The starting design is an antibody Fv that sits across the helices of a four-helix bundle copper-binding protein from Bacillus. Residues are numbered sequentially along each chain, not by an antibody convention.

Target: MEEDAGMMAECIRLDRECAEMCGFALQAMTRNSPYAEDICQLCAKVCEACGNECSLHKHDHCQLCAESCFACAEAFRKIAS

Starting design: VH: EVQLQQSGPELVKPGASVKVSCKASGYSFESSAIYWVKQNHGESLEWIAYIKVYFDDIFYNQKFQGKATVTLDKSSSTAFMHLNSLTSEDSAVYYCARYGYFQVFWGQGTLVTVSA VL: QAVVTQESALTTSPGETVTLTCRSSTGISIDEAVVNWVQEKPDHLFSGLIGVNGKRAPGVPARFSGSLTGDKAVLTITGAQTEDEAIYFCALIHDYRAVFGGGTKLTVL

Predicted complex (target, then binder):
Amino acid sequence: MEEDAGMMAECIRLDRECAEMCGFALQAMTRNSPYAEDICQLCAKVCEACGNECSLHKHDHCQLCAESCFACAEAFRKIAS
Amino acid sequence: EVQLQQSGPELVKPGASVKVSCKASGYSFESSAIYWVKQNHGESLEWIAYIKVYFDDIFYNQKFQGKATVTLDKSSSTAFMHLNSLTSEDSAVYYCARYGYFQVFWGQGTLVTVSA
Amino acid sequence: QAVVTQESALTTSPGETVTLTCRSSTGISIDEAVVNWVQEKPDHLFSGLIGVNGKRAPGVPARFSGSLTGDKAVLTITGAQTEDEAIYFCALIHDYRAVFGGGTKLTVL
Repeated sequence: MEEDAGMMAECIRLDRECAEMCGFALQAMTRNSPYAEDICQLCAKVCEACGNECSLHKHDHCQLCAESCFACAEAFRKIAS
Repeated sequence: EVQLQQSGPELVKPGASVKVSCKASGYSFESSAIYWVKQNHGESLEWIAYIKVYFDDIFYNQKFQGKATVTLDKSSSTAFMHLNSLTSEDSAVYYCARYGYFQVFWGQGTLVTVSA
Repeated sequence: QAVVTQESALTTSPGETVTLTCRSSTGISIDEAVVNWVQEKPDHLFSGLIGVNGKRAPGVPARFSGSLTGDKAVLTITGAQTEDEAIYFCALIHDYRAVFGGGTKLTVL
């Protein structure tokens, strides 16, 4: 129970980190930052790493985190290309 | 395409050490994780270690604590596994596998033969 | 410690549907782990078939599907082909530990 709560908290933290990176990348694109492509590439990397980590854990919240992280990663990978 | 290229076969004597390499290409090395896996003579598979590349964390199977040491060179996108104090029980094919949500990709394997 | 059990061997014919099973007999239950299916062909050629998301990996033929039923994981090959002759492993992943079954040798005659 406590280990499940700790793992759930870690997946929540990673989901938040991915969401914050995605928000930053969107802002960079909206401003036409000269670094927007690099920021989107970094965002995709961070979200992929977080998604892979969450996906190893059977808990439903962790699996939802993984799906959200990979959706963001794919979106920003396409934009950065 | 995702590729994991492992170093070639090793023939060594008991008590020696070997270093197996696993060079990754076709994906962002830091965005995924790596398993090291031993394939025993009877075709059974055992995990050795799991490496979180982005988080710089390594987890060992207790059975291989003291036997295997995993390291990374992020600049060359390469993982290494060092096996020490080799015995005939260490003769096996060793794999690296890139863990990913959609698919796990495997290296071609490295045959290690320990013979007197 | 967990023990993951698979059929040791199965024989089928081209066009037949075959079902491979994967059970945890001690330690980690199927509902506590994520499950991965891997195909081994001759010369130690390993290919991921069913990812931890429970879905067919990119590029894997549509005849392969994975599911969870009760206390077991199931790999189904609908309309087996001669090139499907291989050894099939399941892996249960829990707490970073990947516990493999003994593998099922599928013969297609």

The heavy chain supplies most of the interface. In CDR-H1, S31 hydrogen-bonds to target E48 and, through its backbone, to target N52. In CDR-H2, K52 forms a salt bridge with target E53, while Y54 rests on target V46 and A49. CDR-H3 pairs R98 with target E48 and spreads Y99, Y101 and F102 over the surface from target N52 to F70. Light-chain V34, I93 and Y96 gather around target L56.

All structures and binding effects described here come from computation, and none has been measured. Each mutant is compared with the parent sequence, meaning the best design up to that point.

Light-chain D95E is predicted to leave binding about the same. The CDR-L3 aspartate only grazes target M7, and the longer glutamate brings its negative charge near target E3 without finding a favorable partner. The parent sequence stays as it is.

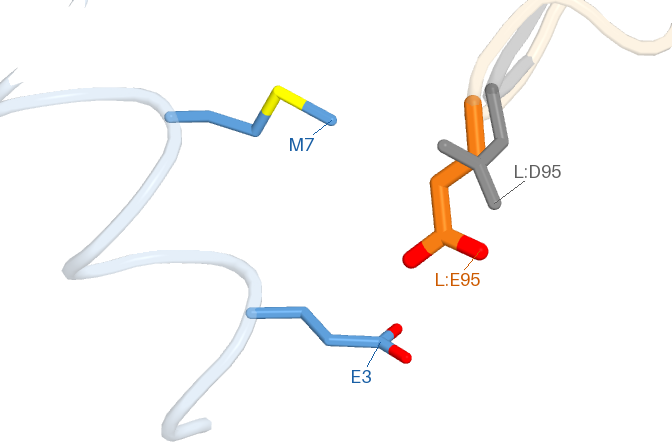
Light-chain D95E beside target E3 and M7, with the old side chain in gray, the new one in orange and target residues in blue. Here and below, any dashes link polar atoms that lie close in one sampled model; only those that persist from model to model count as bonds in the text.

Heavy-chain Y50L + light-chain D31H makes no appreciable difference to predicted binding. Leucine gives up the CDR-H2 tyrosine's contact with target L56, while light-chain position 31 only brushes target K58 with either side chain. Heavy-chain K52 gains a salt bridge to target E10 and heavy-chain S31 loses its hydrogen bond to target E48, so the changes may offset one another. Neither substitution is kept.

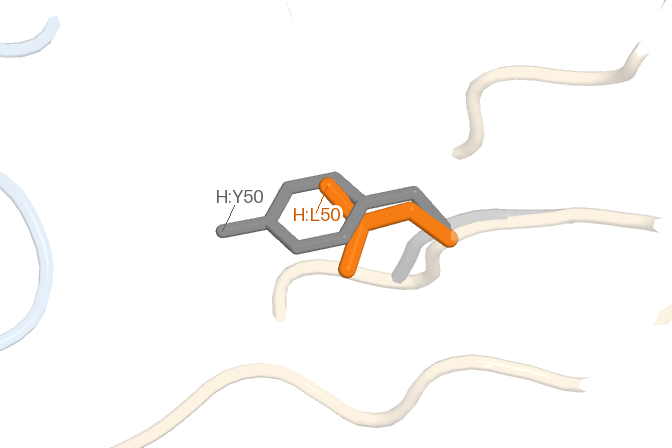
Heavy-chain Y50L, with the old binder laid onto the new pose and no target residue near enough to be drawn.

Light-chain H94Y is predicted to improve binding. The CDR-L3 histidine has no stable partner, whereas tyrosine lies against target M7, a methionine whose flexible, nonpolar side chain suits an aromatic ring. This added contact plausibly contributes, as may a new salt bridge between heavy-chain E30 and target K45. The mutant becomes the parent sequence.

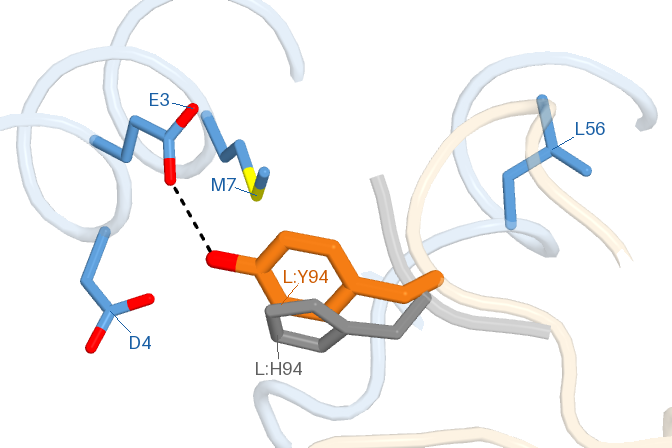
Light-chain H94Y with target E3, D4, M7 and L56.

Heavy-chain S31D brings a large predicted loss. Serine donates a hydrogen bond to target E48, while aspartate cannot and instead places one carboxylate beside another. The backbone hydrogen bond to target N52 also disappears. Charge repulsion in place of a good polar contact is the likely cause, and serine stays.

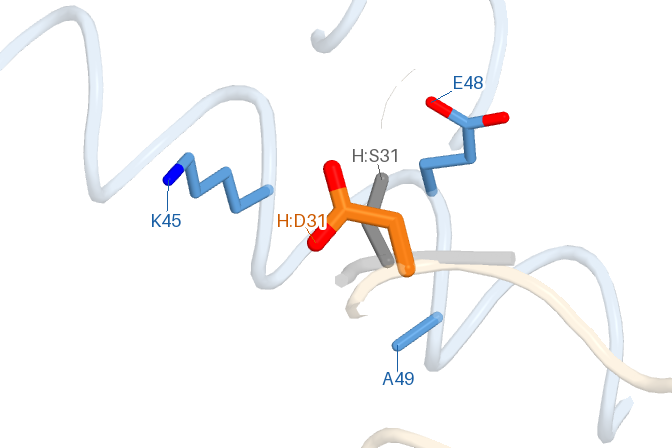
Heavy-chain S31D with target K45, E48 and A49.

Light-chain Y94G is expected to hurt. Glycine removes the ring that meets target M7 and leaves no lasting contact, and it may also loosen the loop. With both histidine and glycine faring worse than tyrosine, a side chain that reaches the target seems useful here. Y94 is retained.

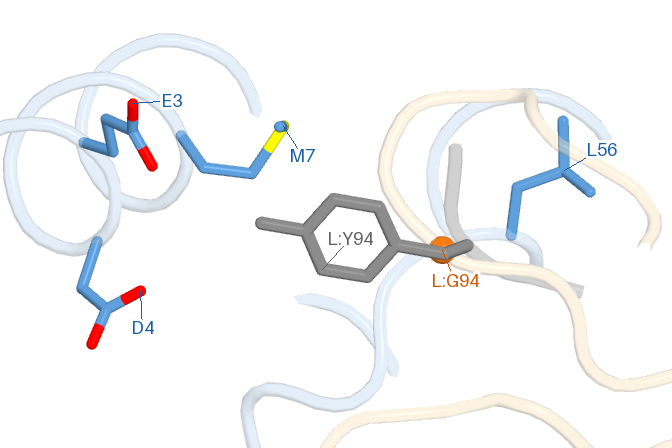
Light-chain Y94G with target E3, D4, M7 and L56.

Heavy-chain A33Q is predicted to weaken binding. The CDR-H1 alanine scarcely reaches target N52, whereas glutamine hydrogen-bonds to it and to the backbone of target A49. However, heavy-chain E30 loses its salt bridge to target K45, and heavy-chain S31 its backbone bond to N52. The larger side chain appears to make its contacts at its neighbors' expense, and it is dropped.

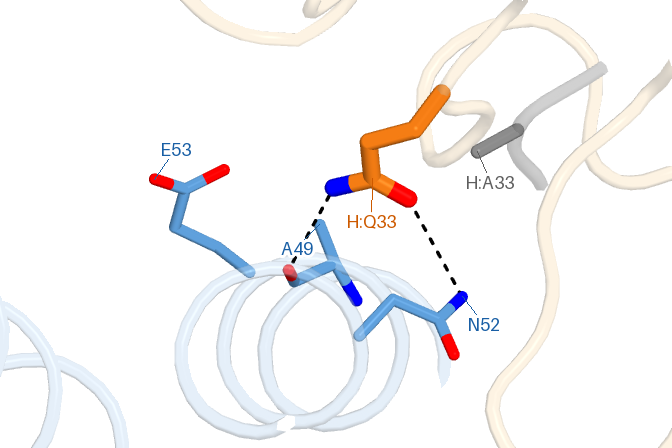
Heavy-chain A33Q with target A49, N52 and E53.

Heavy-chain R98Y is a predicted gain. In the parent sequence this arginine, at the base of CDR-H3, is only marginally in touch with target E48, and tyrosine makes no persistent target contact. Any benefit is therefore probably indirect, perhaps through the shape of the loop. Heavy-chain Y50 gains a hydrogen bond to target E53, and heavy-chain F55 settles against target L14. The substitution is carried forward.

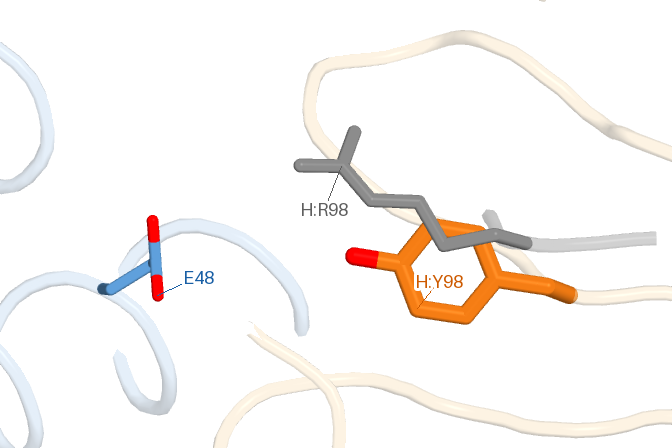
Heavy-chain R98Y with target E48.

Heavy-chain K52F + Y54R is predicted to bind far worse. Phenylalanine at 52 touches target A49 and E53 but cannot replace lysine's salt bridge to E53. Arginine at 54 keeps contact with A49, loses target V46 and puts a charge over a nonpolar patch. Either mismatch could account for the result, and both substitutions are discarded.

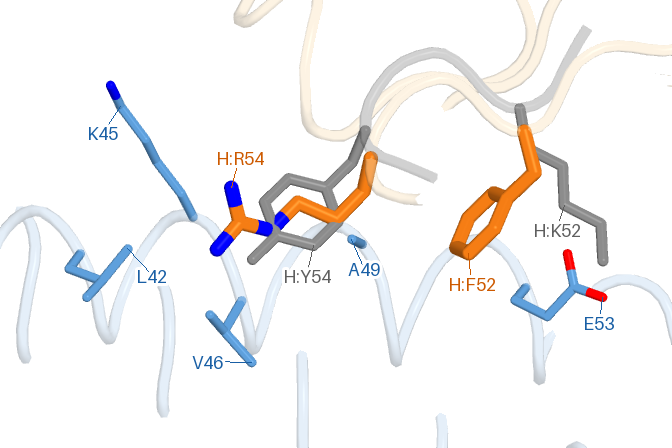
Heavy-chain K52F + Y54R with target L42, K45, V46, A49 and E53.

Heavy-chain Y101I is expected to hurt badly. In the parent sequence this CDR-H3 tyrosine rests on target E48 and F70, hydrogen-bonds to E48 and R77, and binds N52 through its backbone. Isoleucine touches target S55 and F70 but makes none of those hydrogen bonds, and heavy-chain S31 also loses its bond to E48. Nonpolar bulk alone seems insufficient, so tyrosine remains.

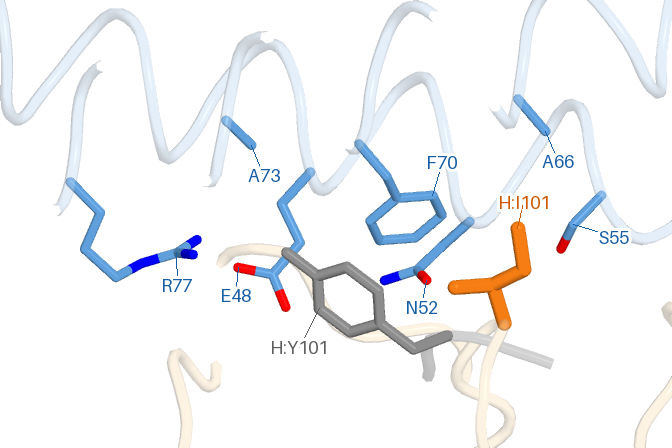
Heavy-chain Y101I with target E48, N52, S55, A66, F70, A73 and R77.

With light-chain I30T, predicted binding is essentially unchanged. The CDR-L1 isoleucine skims target K58, and the threonine mutant forms a backbone hydrogen bond to it. Such a bond at the rim of the interface may do little more than replace one to water. The substitution is not adopted.

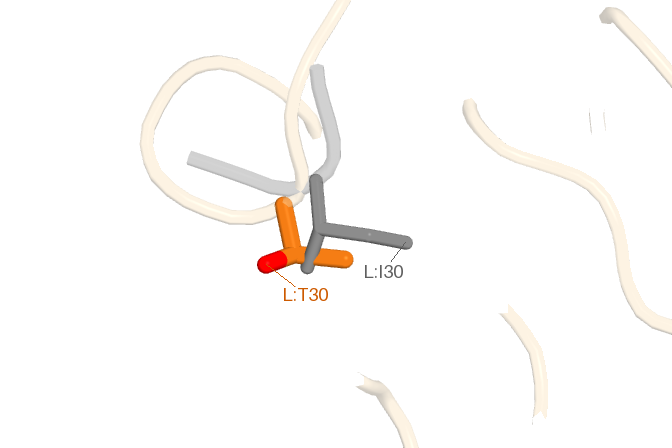
Light-chain I30T, with no target residue close enough to appear.

Light-chain Y96D is predicted to impair binding. The CDR-L3 tyrosine lies against target E53 and H57 and hydrogen-bonds to E53. Aspartate holds neither, and heavy-chain Y50 loses its own bond to E53. A short acidic side chain is probably a poor neighbor for this glutamate, and the parent sequence stands.

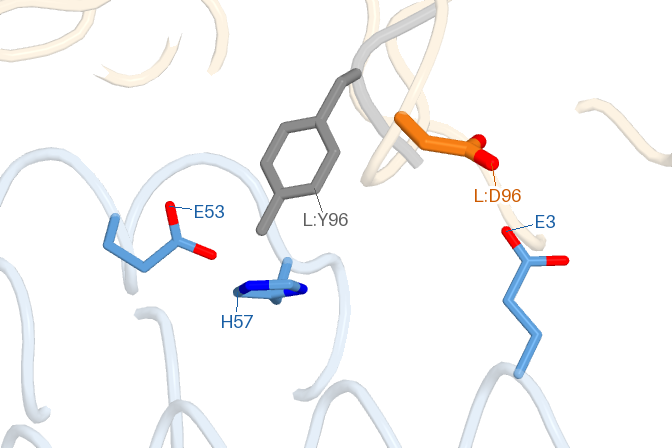
Light-chain Y96D with target E3, E53 and H57.

For heavy-chain Y99R + light-chain Y94H, the predicted loss is large. Arginine preserves the CDR-H3 tyrosine's hydrogen bond to target S55 but not its packing against L56. Light-chain position 94 makes only glancing contacts with either side chain, although histidine there has already fared worse than tyrosine. The whole pose shifts, so the cost cannot be divided between the substitutions. Neither is kept.

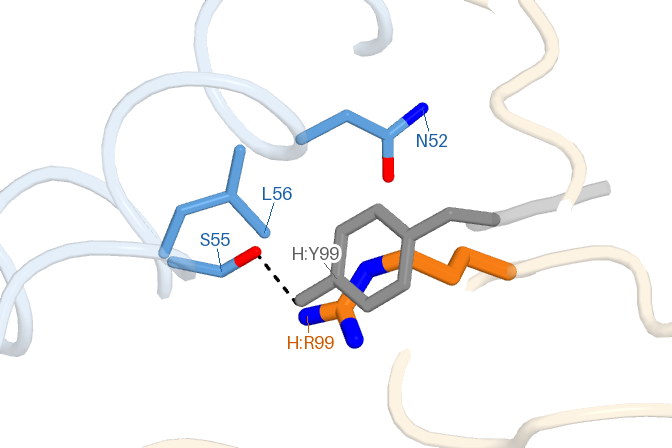
Heavy-chain Y99R with target N52, S55 and L56.

Heavy-chain Y99F + light-chain Y94F is predicted to weaken binding severely. Each substitution removes only a hydroxyl. Heavy-chain F99 loses the hydrogen bond to target S55 and hardly reaches L56, while light-chain F94 stays loosely near the target's N-terminus. Heavy-chain S31 and Y101 also lose their bonds to target E48. The hydroxyl at 99 may help to position CDR-H3, but this mutant does not isolate it. Both tyrosines stay.

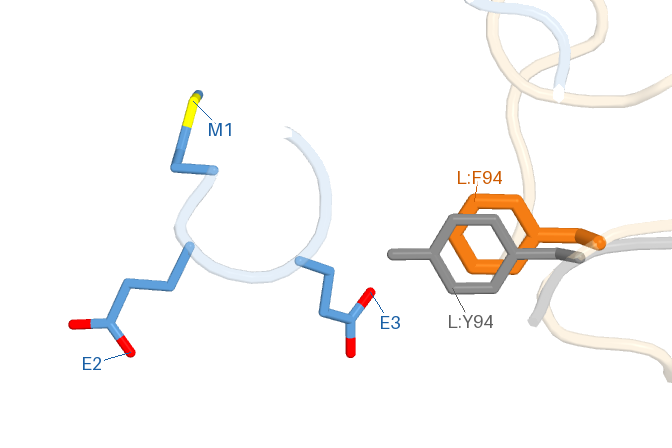
Light-chain Y94F with target M1, E2 and E3.

Light-chain Y96L is expected neither to help nor to hurt. Leucine loses the hydrogen bond to target E53 and keeps only faint contact with E53 and H57. That bond thus appears dispensable, and the predicted loss with aspartate more likely reflects its charge or small size. The parent sequence is unchanged.

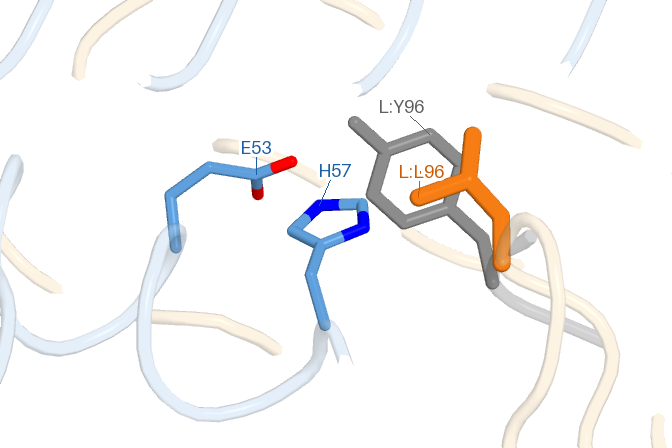
Light-chain Y96L with target E53 and H57.

Heavy-chain S31G + Y54K is predicted to bind much worse. Glycine keeps the backbone bond to target N52 but gives up serine's hydrogen bond to E48 and its packing on E48 and A49. Lysine at 54, like arginine before it, touches target A49 but not V46. Both changes are plausible causes, and the pair is set aside.

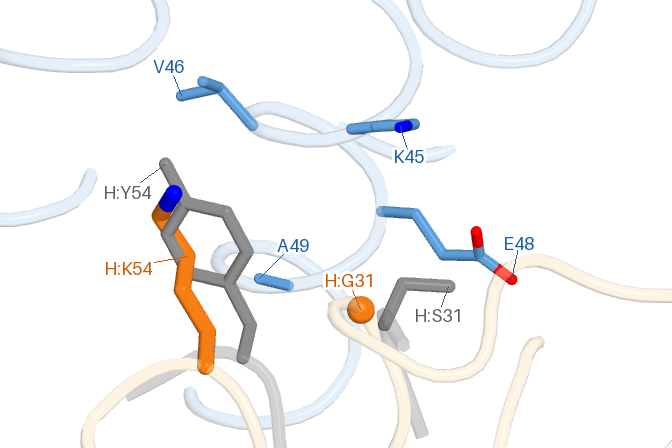
Heavy-chain S31G + Y54K with target K45, V46, E48 and A49.

Heavy-chain Y54F + F102Y is predicted to strengthen binding. Phenylalanine at 54 still covers target V46 and A49, a nonpolar patch with little apparent need for a hydroxyl. Tyrosine at 102 stays against target S55 and F70 but leaves E67. Elsewhere, heavy-chain Y27 gains a hydrogen bond to target R77. These small differences do not show which substitution is responsible, and both enter the parent sequence.

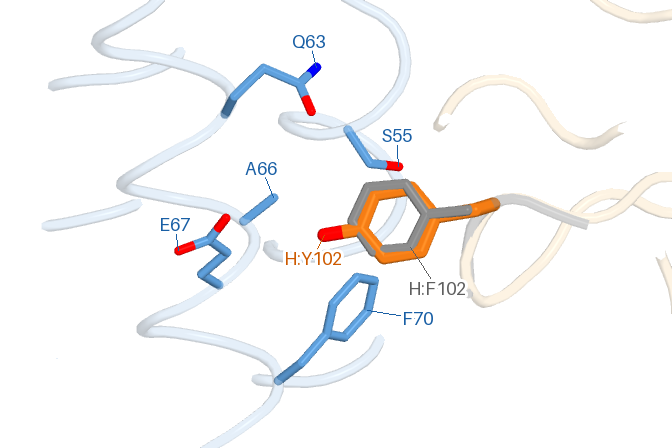
Heavy-chain F102Y with target S55, Q63, A66, E67 and F70.

Heavy-chain E30D + S31D is predicted to impair binding substantially. The shorter acid at 30 keeps the salt bridge to target K45. Aspartate at 31 preserves the backbone bond to target N52, but trades the hydrogen bond to E48 for a close approach of like charges. Given the earlier S31D mutant, position 31 is the likelier source of the loss. Neither substitution is retained.

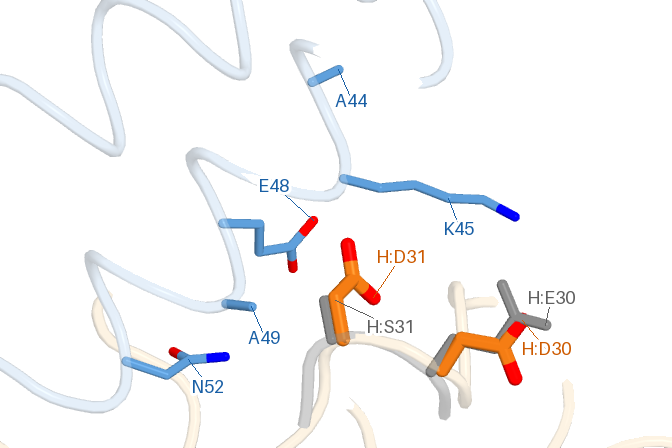
Heavy-chain E30D + S31D with target A44, K45, E48, A49 and N52.

Heavy-chain S31D alone, on the present parent sequence, gives a steep predicted loss. Aspartate again faces target E48, while hydrogen bonds from heavy-chain Y27 to target R77 and from heavy-chain Y99 to target S55 are lost. The backbone bond to target N52 survives, which points to the side chain as the problem. Serine is kept.

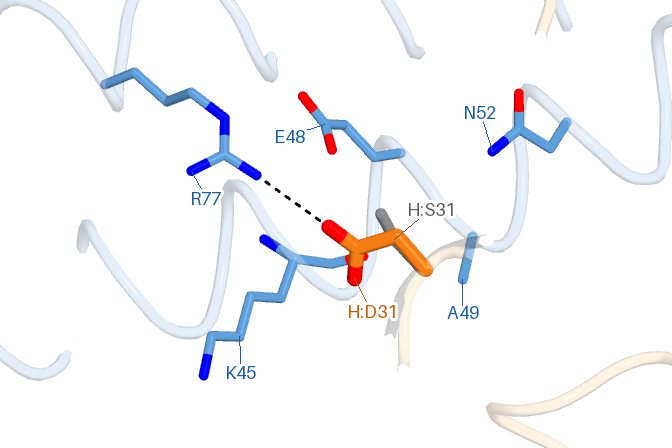
Heavy-chain S31D with target K45, E48, A49, N52 and R77.

The best design overall carries light-chain H94Y and heavy-chain Y54F + R98Y + F102Y. It is predicted to bind far better than the starting design, and its interface is modelled with confidence.

Final design: VH: EVQLQQSGPELVKPGASVKVSCKASGYSFESSAIYWVKQNHGESLEWIAYIKVFFDDIFYNQKFQGKATVTLDKSSSTAFMHLNSLTSEDSAVYYCAYYGYYQVFWGQGTLVTVSA VL: QAVVTQESALTTSPGETVTLTCRSSTGISIDEAVVNWVQEKPDHLFSGLIGVNGKRAPGVPARFSGSLTGDKAVLTITGAQTEDEAIYFCALIYDYRAVFGGGTKLTVL

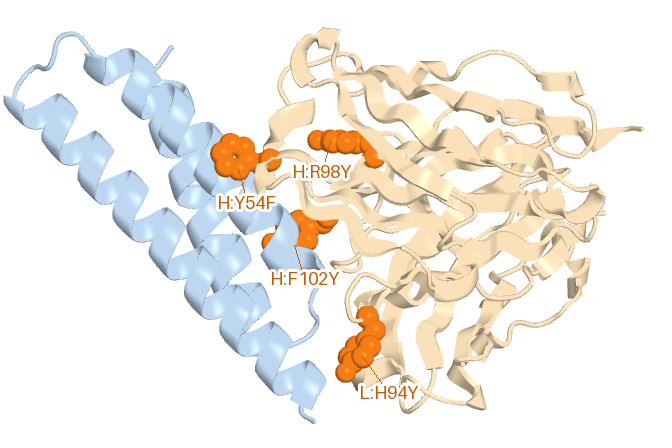
The whole final complex, with the target in pale blue, the binder in pale orange and side chains that differ from the start as orange spheres.

Against this target, the predictions favor neutral hydrogen-bond donors around E48, supplied by a serine at heavy-chain 31 and a tyrosine at heavy-chain 101 whose ring also meets target F70. They favor a small residue at heavy-chain 33 and tyrosine at heavy-chain 98, although the latter seems to act indirectly. On evidence from paired substitutions, they also favor lysine at heavy-chain 52 opposite target E10 and E53, a nonpolar ring at heavy-chain 54 over target V46 and A49, and tyrosines at heavy-chain 99 and 102 around target S55. In the light chain, tyrosine is preferred at 94, near target E3 and M7, while 96 accepts tyrosine or leucine.

The clearest thing to avoid is an acid at heavy-chain 31, facing target E48. The predictions also disfavor aspartate at light-chain 96, isoleucine at heavy-chain 101 and, less certainly, a positive charge at heavy-chain 54. An added hydrogen bond is not enough on its own, especially where it comes at the cost of contacts already in place.